A tyrosine on a helix of bacterial phosphopantetheine adenylyltransferase, an enzyme of coenzyme A biosynthesis, lay beside an accessible β-strand, and together they marked the site addressed by a 92-residue minibinder. All structures and binding effects described here were predicted by computation, and none was measured in a laboratory.

Target sequence: MIALYPGSFDPFTIGHEDIISRAAKTFDGLVVGISEDNAKDNFLNYEQRLNLAQVLFSSFSNIQISCFRGLTVDFAKELGAEIIVRGIRNVTDYESESQMAQLNKQLAPSVETIFLNSPDKYRSISSTLVRQIHLLDGDISSFVSPITKDFLLKLK

Starting binder sequence: GYDEFIVGGYKVQIEFESTDDENAPYKYSFAIMVKPADNEDDSEDAYDTIAFQINRLDEEIYKVVRKLLLVQYGNEAFADEVIKRLKALAAQ

In silico complex, binder last:
Amino acid sequence: MIALYPGSFDPFTIGHEDIISRAAKTFDGLVVGISEDNAKDNFLNYEQRLNLAQVLFSSFSNIQISCFRGLTVDFAKELGAEIIVRGIRNVTDYESESQMAQLNKQLAPSVETIFLNSPDKYRSISSTLVRQIHLLDGDISSFVSPITKDFLLKLK
Amino acid sequence: GYDEFIVGGYKVQIEFESTDDENAPYKYSFAIMVKPADNEDDSEDAYDTIAFQINRLDEEIYKVVRKLLLVQYGNEAFADEVIKRLKALAAQ
């Protein structure tokens, strides 16, 4: 069974890495799908996010990193992925992610969605928070892996 | 359906619903919520959650659920009991 974990990952957080690790250990294959945001407002461009992901997850033999545009469900079908994995951090995330999963199901009934939450210690962590702290020259060590931190510091 | 139990030092809650409405975006919806049994905080934020909104519920899906539980909690007896309870709710 092949799963797709889609996201912007701008940047990857330790919450994302936890979900990716659990999914890679659960499924025969995992695709980490980096959405090509159309905005020049991205903190990292998709090549930077792709390169970072390849380093972060190089120890997993069953992880593929890929970029995509358009609907997540169309990409899942192209990959032959039967499962979309979504991360939830709290009740508000679950409600929002559930509404999106319902739309995806209407568009592609053959693709199922599962929701994983991060452990309690990671639930307050978001890429938006990391970006805000980093742009203010704050310490992001508690929110990202050392590889991600070093990658972001090199870009300054 | 709903089930609540303690196993392996954890309090577990399972919510399970299904529908025959052919217009519904999914046929099955379930959530497995887990916290340490000695944690007195019963708010939703106290639980780690795995949730499914799917049209298919078969042995392959049960193997996925079991594997997710085993990966997170490292206890086969725990995972087996949760799967047993989930299957019982699905059979109602």
């Amino acid at each position: 069974m092949i799963a797709l974990y889609p996201g912007s990952f701008d940047p990857f957080t330790i919450g994302h890495e936890d979900i990716i690790s659990r999914a890679a250990k659960t499924f025969d294959g995992l695709v980490v799908g980096i959405s090509e945001d159309n905005a020049k407002d991205n903190f990292l461009n998709y090549e930077q996010r792709l390169n970072l992901a390849q380093v972060l997850f190089s120890s997993f033999s069953n992880i593929q990193i890929s970029c995509f545009r358009g609907l997540t469900v169309d990409f899942a079908k192209e990959l032959g992925a039967e499962i979309i994995v979504r991360g939830i951090r709290n009740v508000t995330d679950y409600e929002s992610e559930s509404q999106m999963a319902q739309l995806n199901k209407q568009l592609a009934p053959s693709v199922e969605t599962i929701f994983l939450n991060s452990p309690d210690k990671y639930r307050s962590i978001s890429s938006t928070l990391v970006r805000q702290i980093h742009l203010l020259d704050g310490d992001i060590s508690s929110f990202v892996s050392p590889i991600t931190k070093d990658f972001l510091l090199k870009l300054k | 359906g709903y089930d609540e139990f303690i196993v392996g030092g954890y309090k577990v809650q399972i919510e399970f619903e299904s529908t025959d409405d052919e217009n519904a975006p999914y046929k099955y919806s379930f959530a497995i919520m887990v916290k340490p049994a000695d944690n007195e905080d019963d708010s939703e934020d106290a639980y780690d959650t795995i949730a499914f909104q799917i049209n298919r519920l078969d042995e392959e899906i049960y193997k996925v659920v079991r594997k997710l539980l085993l990966v997170q909690y490292g206890n086969e007896a725990f995972a087996d009991e949760v799967i047993k309870r989930l299957k019982a709710l699905a059979a109602q």

The binder's fourth strand paired with the target's strand through backbone hydrogen bonds to T113, F115 and N117, while its first helix rested against target M1, R22, K25, T26 and F27. Each variant was compared with the parent sequence, meaning the best design up to that point. Replacements always refer to the binder.

With A31->I and F52->M, predicted affinity rose. The alanine had made no lasting contact, whereas isoleucine reached the ring of target Y94, and methionine lay against target I114 as phenylalanine had. Binder I50 and L68 also settled onto target I114, although binder Q53 lost its backbone bond to target T113. Added nonpolar contact was a plausible cause, and both replacements entered the parent sequence.

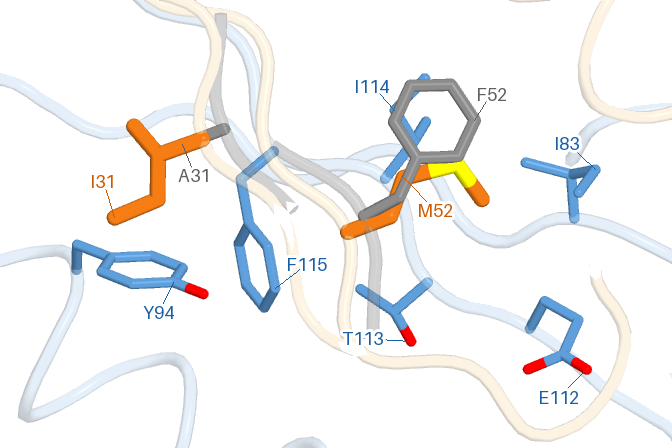
F52->M and A31->I near target I114 and Y94, with old side chains in gray, new ones in orange and target residues in blue. The close-ups each come from a single predicted structure, whose polar contacts are dashed; the discussion ignores those that don't recur across predictions.

The pair D48->E and V64->A sent computed binding sharply down. Glutamate kept the negative charge but lost the salt bridge to target R123, suggesting that side-chain length mattered. Alanine was too short to preserve the valine's packing against target M1 and F27. Either loss could have been responsible.

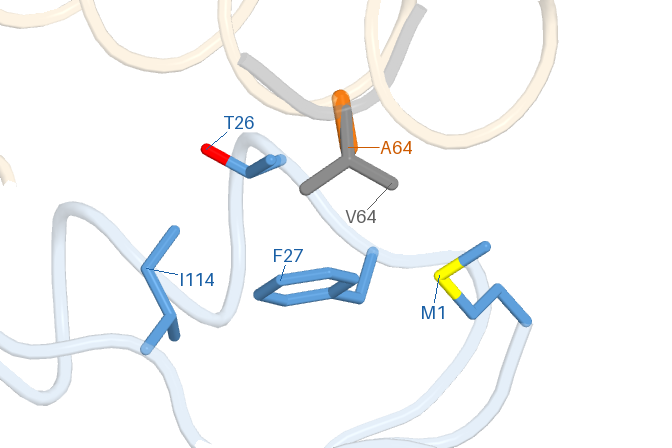
V64->A beside target M1, T26 and F27.

A46->G with L68->Y was expected to hurt binding. The alanine had only grazed target R123, but the leucine had nestled among target T26, I114 and L116. Tyrosine retained the packing on L116 alone and hydrogen-bonded to target R22, which lost its contacts with binder V71 and Q72. The larger ring probably fitted this patch poorly.

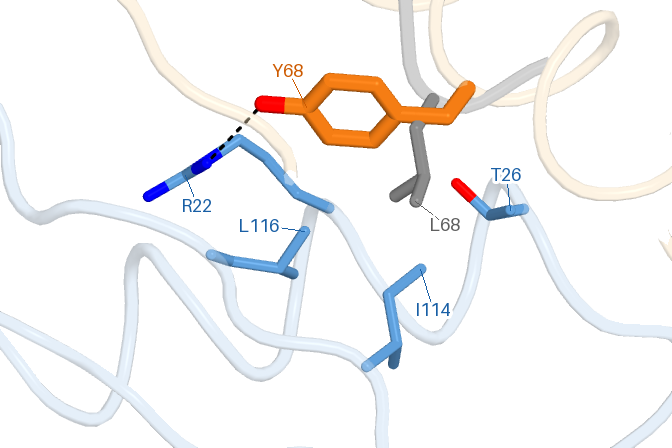
L68->Y among target R22, T26, I114 and L116.

After D45->E and N55->D, predicted binding was essentially unchanged. Position 45 bonded to target R123 through its backbone, which either acid could supply. Aspartate at 55 kept the asparagine's contacts and added a salt bridge to target K105, but this brought no evident benefit, and the parent sequence stayed.

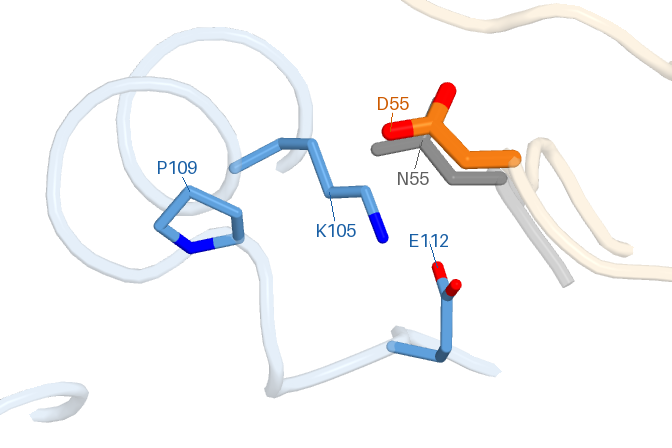
N55->D near target K105 and E112.

A variant carrying Q53->Y and L68->Q was predicted to diminish binding greatly. Tyrosine preserved the hydrogen bond to target Y94 and added packing on target Y94, S98 and F115. Glutamine at 68, however, hydrogen-bonded to target T26 and gave up the leucine's packing on T26 and I114. A polar amide on this largely nonpolar patch seemed the likelier fault, though the tyrosine was never tested alone.

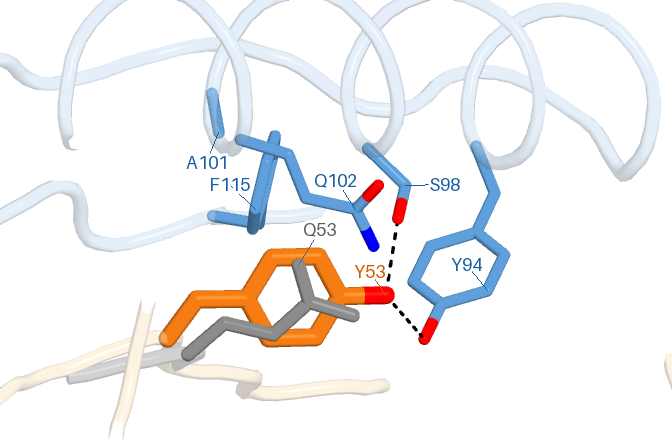
Q53->Y beside target Y94, S98 and F115.

When Y26->F, E44->D, M52->R and N55->H were combined, predicted affinity fell steeply. Positions 26 and 55 kept their contacts, but the shorter acid at 44 lost its hold on target V91. Arginine at 52 scarcely met target I114, and the packing of binder I31 on target Y94 and binder I50 on target L116 disappeared. A charge beside the hydrophobic face of the strand may have disturbed its neighbors.

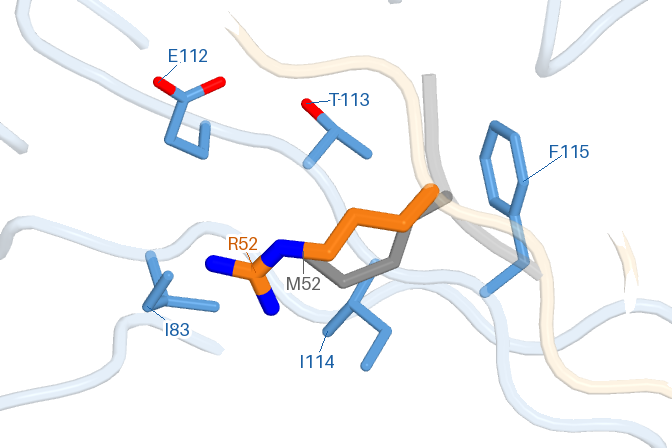
M52->R near target I83, E112 and I114.

Computed binding also went far down with D48->N and V71->E. Asparagine matched aspartate in size but, being neutral, could not form the salt bridge to target R123. Glutamate at 71 gained a salt bridge to target K25 while losing the valine's packing on target R22. Both replacements tried at 48 had now broken the same ion pair, which pointed to a need for aspartate's charge and length together.

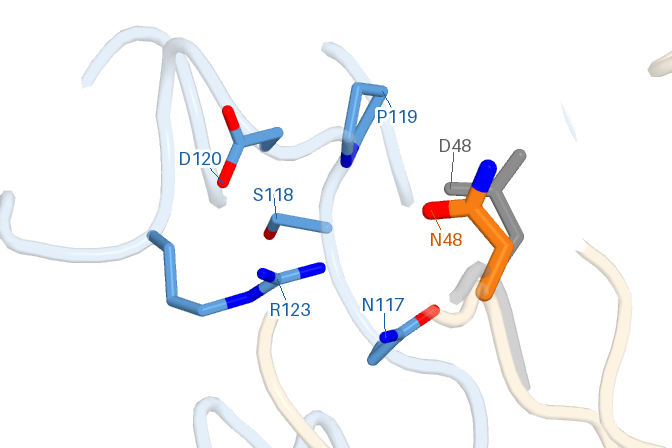
D48->N near target N117, D120 and R123.

For M52->Q and I61->S, predicted binding was reduced. Glutamine still lay against target I114, but offered it a polar amide in place of a nonpolar side chain. Serine lost the isoleucine's faint contact with target I83, and binder N55 let go of target K105 and E112. Reduced hydrophobicity at either replaced position could have explained the result.

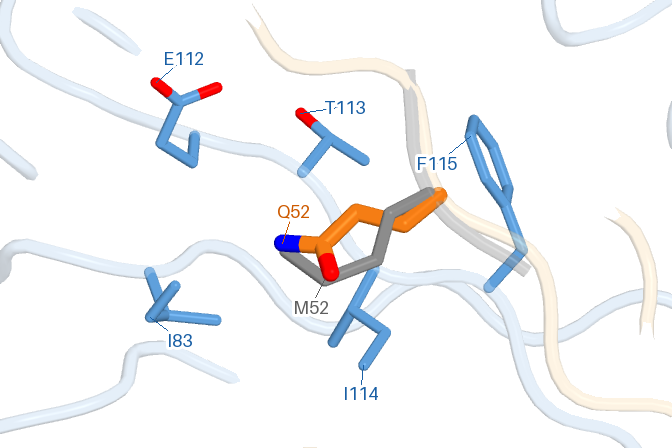
M52->Q beside target I83, E112 and I114.

N55->E together with V64->A was expected to hurt binding. Glutamate kept the backbone bond to target E112 but no longer leaned on target K105, and it lacked the salt bridge that aspartate had formed. Alanine again fell short of packing against target M1 and F27. Its presence in another unfavorable variant strengthened the case for valine without isolating it.

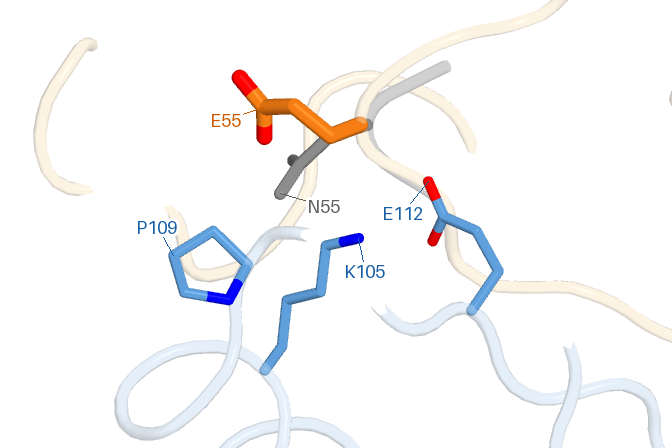
N55->E near target K105 and E112.

The replacements T49->V and A77->K were predicted to boost binding. Valine has nearly the shape of threonine, with a methyl in place of the hydroxyl. It preserved the backbone bonds to target N117 and added packing on target I88 and N117, while binder E44 gained hydrogen bonds to target T92. Position 77 had no persistent target contact before or after, so valine offered the more direct explanation. Both were carried into the parent sequence.

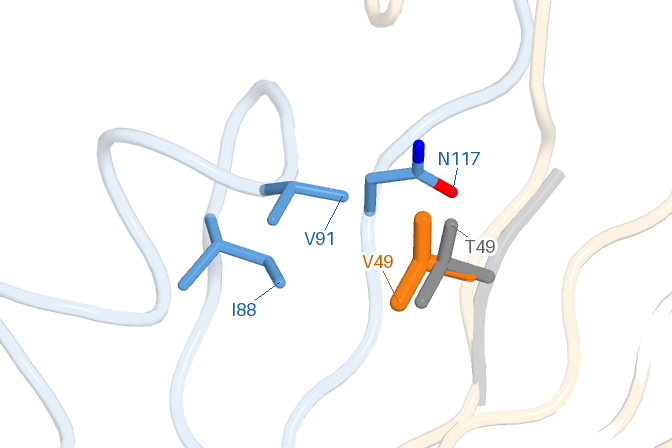
T49->V beside target I88, V91 and N117.

E44->D and M52->F left predicted affinity about where it was. Aspartate still touched target N90 and hydrogen-bonded to target T92, and phenylalanine covered target I114 as methionine had. Either hydrophobic residue therefore seemed acceptable at 52, which hinted that I31 had supplied the earlier gain. The parent sequence was retained.

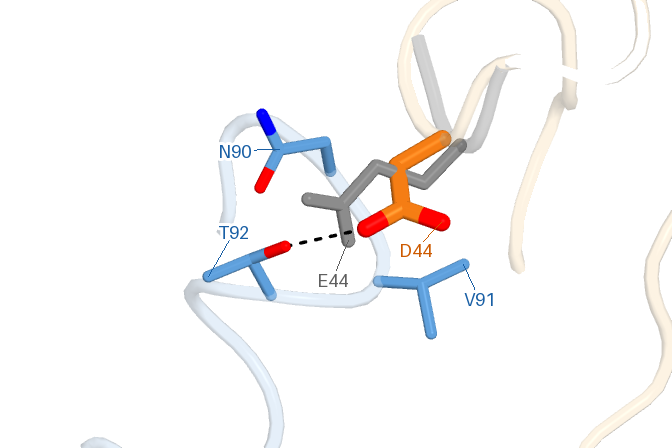
E44->D near target N90, V91 and T92.

Predicted binding was improved by P25->M, S29->Y, M52->F and Y62->F. Proline had rested on target Q102, whereas methionine packed against target A101 and N104 and made a backbone hydrogen bond with A101. Serine had only brushed target Y94, but tyrosine spread across target S98, A101 and Q102, and binder E17 gained a hydrogen bond to Q102. Position 52 stayed on target I114, and position 62 remained away from the target. Broader coverage of the target helix probably helped, and this variant became the parent sequence.

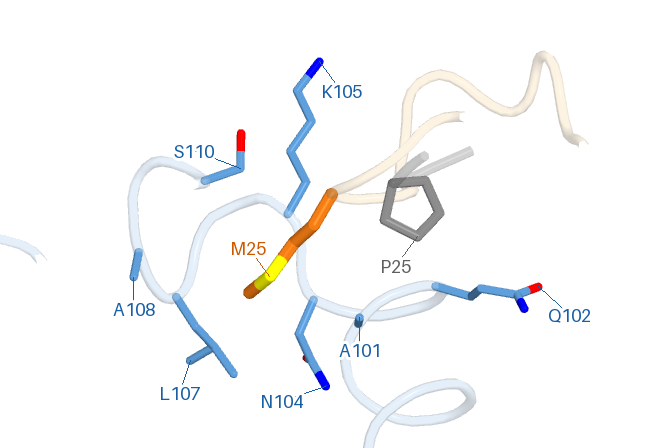
P25->M near target A101, Q102, N104 and K105.

Introducing A24->S, E44->Q, A51->R and Q72->L caused a large fall in predicted affinity. Serine lost the alanine's packing on target Q102, glutamine at 44 lost the hydrogen bond to target T92, and leucine could touch target R22 but not hydrogen-bond to it. Arginine kept the alanine's contacts and added a bond to target N117. The binder as a whole shifted, perhaps to accommodate that long side chain, so blame could not be assigned.

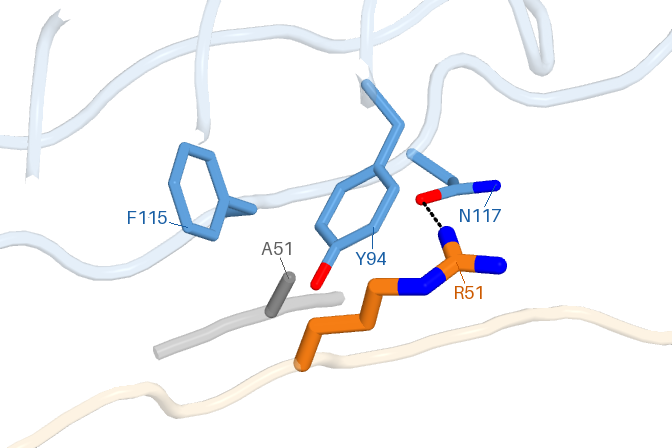
A51->R among target Y94, F115 and N117.

The set E17->Q, A24->E, Y29->T and V49->H was expected to hurt binding severely. The new residues at 17, 24 and 29 all lost touch with the target helix around Q102. Histidine maintained the backbone pairing with target N117 but not the valine's packing on target I88. The variant thus gave up contacts in both regions where the parent sequence had recently gained them.

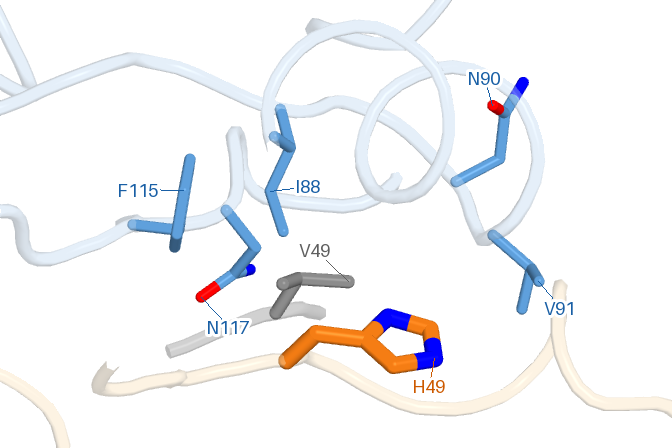
V49->H near target I88, V91 and N117.

With N23->D and E60->D, computed binding hardly moved, and neither was adopted. Position 23 bonded to target K105 from backbone to backbone, an interaction that survived the change of side chain. The shorter acid at 60 largely withdrew from target M1, suggesting that this contact contributed little.

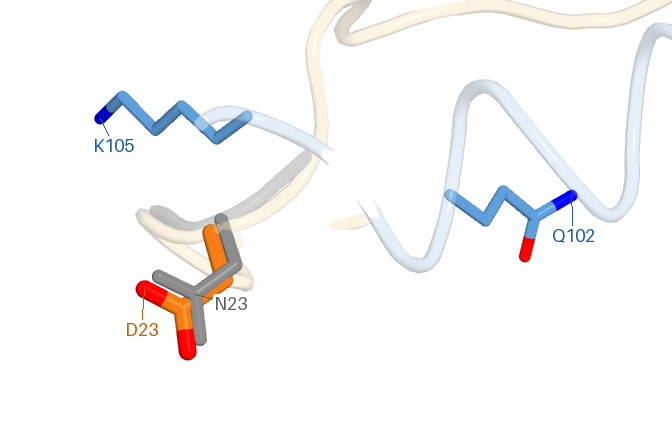
N23->D near target Q102 and K105.

Y26->F, D45->Y, Y47->F and F52->R together were predicted to diminish binding sharply. In this parent sequence, binder Y26 hydrogen-bonded to target T113 and the backbone of target V111, and phenylalanine, lacking the hydroxyl, made neither bond. Tyrosine at 45 lost the bonds to target N90 and R123, while position 47 kept its backbone bond to target N117. Arginine left target I114 for target Y94 and S98, and the binder moved to a different position, again suggesting that 52 was ill-suited to a charge.

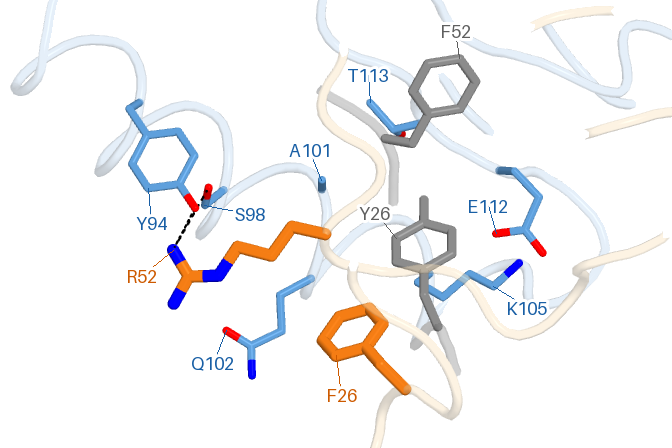
Y26->F and F52->R near target Y94, S98, Q102 and K105.

Computed binding went down steeply with V49->Q and L68->D. Glutamine lost the valine's packing on target I88 and its backbone pairing with target N117. Aspartate formed a salt bridge with target R22 but abandoned the leucine's contacts with target T26, I114 and L116. As in the other variants at 68, a new polar interaction apparently failed to repay lost packing.

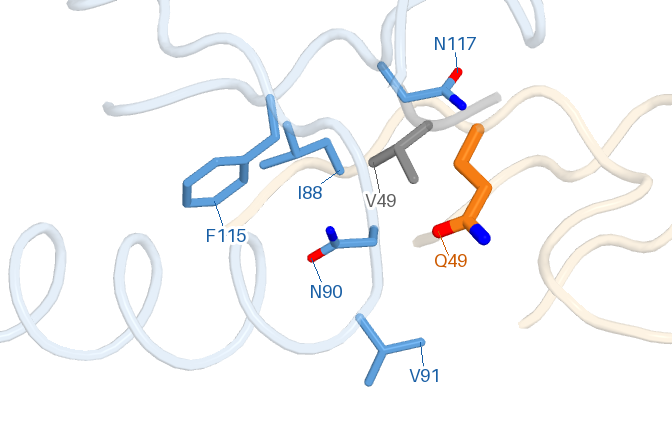
V49->Q beside target I88, V91 and N117.

Following M25->P and I54->G, predicted binding was much the same, and the parent sequence stood. Proline returned to target Q102 and gave up the backbone bond with target A101, while glycine left target E112 nearly uncovered. Binder F52 now reached E112, and binder Q53 hydrogen-bonded to target Y94 and S98, possibly compensating. Methionine at 25 thus appeared dispensable, leaving Y29 as a likely, though unproven, source of the earlier improvement.

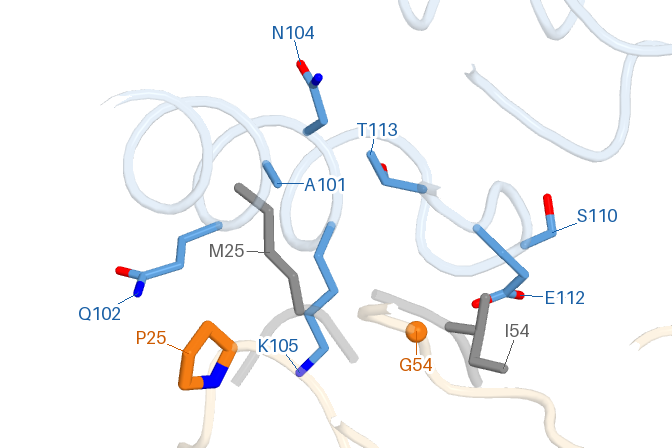
M25->P and I54->G near target A101, Q102 and E112.

The best design overall combined P25->M, S29->Y, A31->I, T49->V, Y62->F and A77->K, with position 52 back at phenylalanine. Its interface was modelled with confidence, and its predicted binding was far better than that of the starting binder.

Final binder sequence: GYDEFIVGGYKVQIEFESTDDENAMYKYYFIIMVKPADNEDDSEDAYDVIAFQINRLDEEIFKVVRKLLLVQYGNEKFADEVIKRLKALAAQ

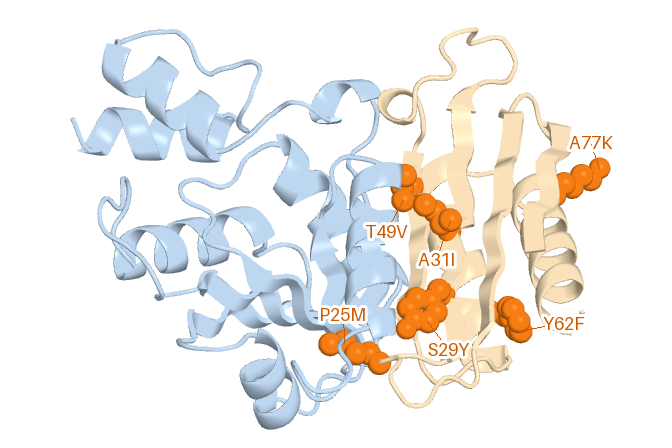
The final complex, with the target in pale blue, the binder in pale orange and side chains that differ from the start as orange spheres.

Taken together, the predictions favored a binder strand paired with target T113, F115 and N117 and surrounded by well-fitted nonpolar side chains. On the binder, these were valine at 49 for target I88, phenylalanine or methionine at 52 for target I114, valine at 64 for target M1 and F27, and leucine at 68 for target T26, I114 and L116. They also favored isoleucine at 31 against target Y94, tyrosine at 29 along the helix bearing target Q102, the hydrogen-bonding tyrosine at 26, and aspartate at 48 opposite target R123.

Binder positions 23, 25, 54 and 60 appeared tolerant of the changes tried, and either acid served at 44 and 45. The changes to avoid, judging from variants that each carried several replacements, were polar or charged residues at 52 and 68, bulky polar residues at 49, a smaller residue at 64, and loss of aspartate at 48. New salt bridges or hydrogen bonds did not rescue predicted affinity when they came at the expense of nonpolar packing.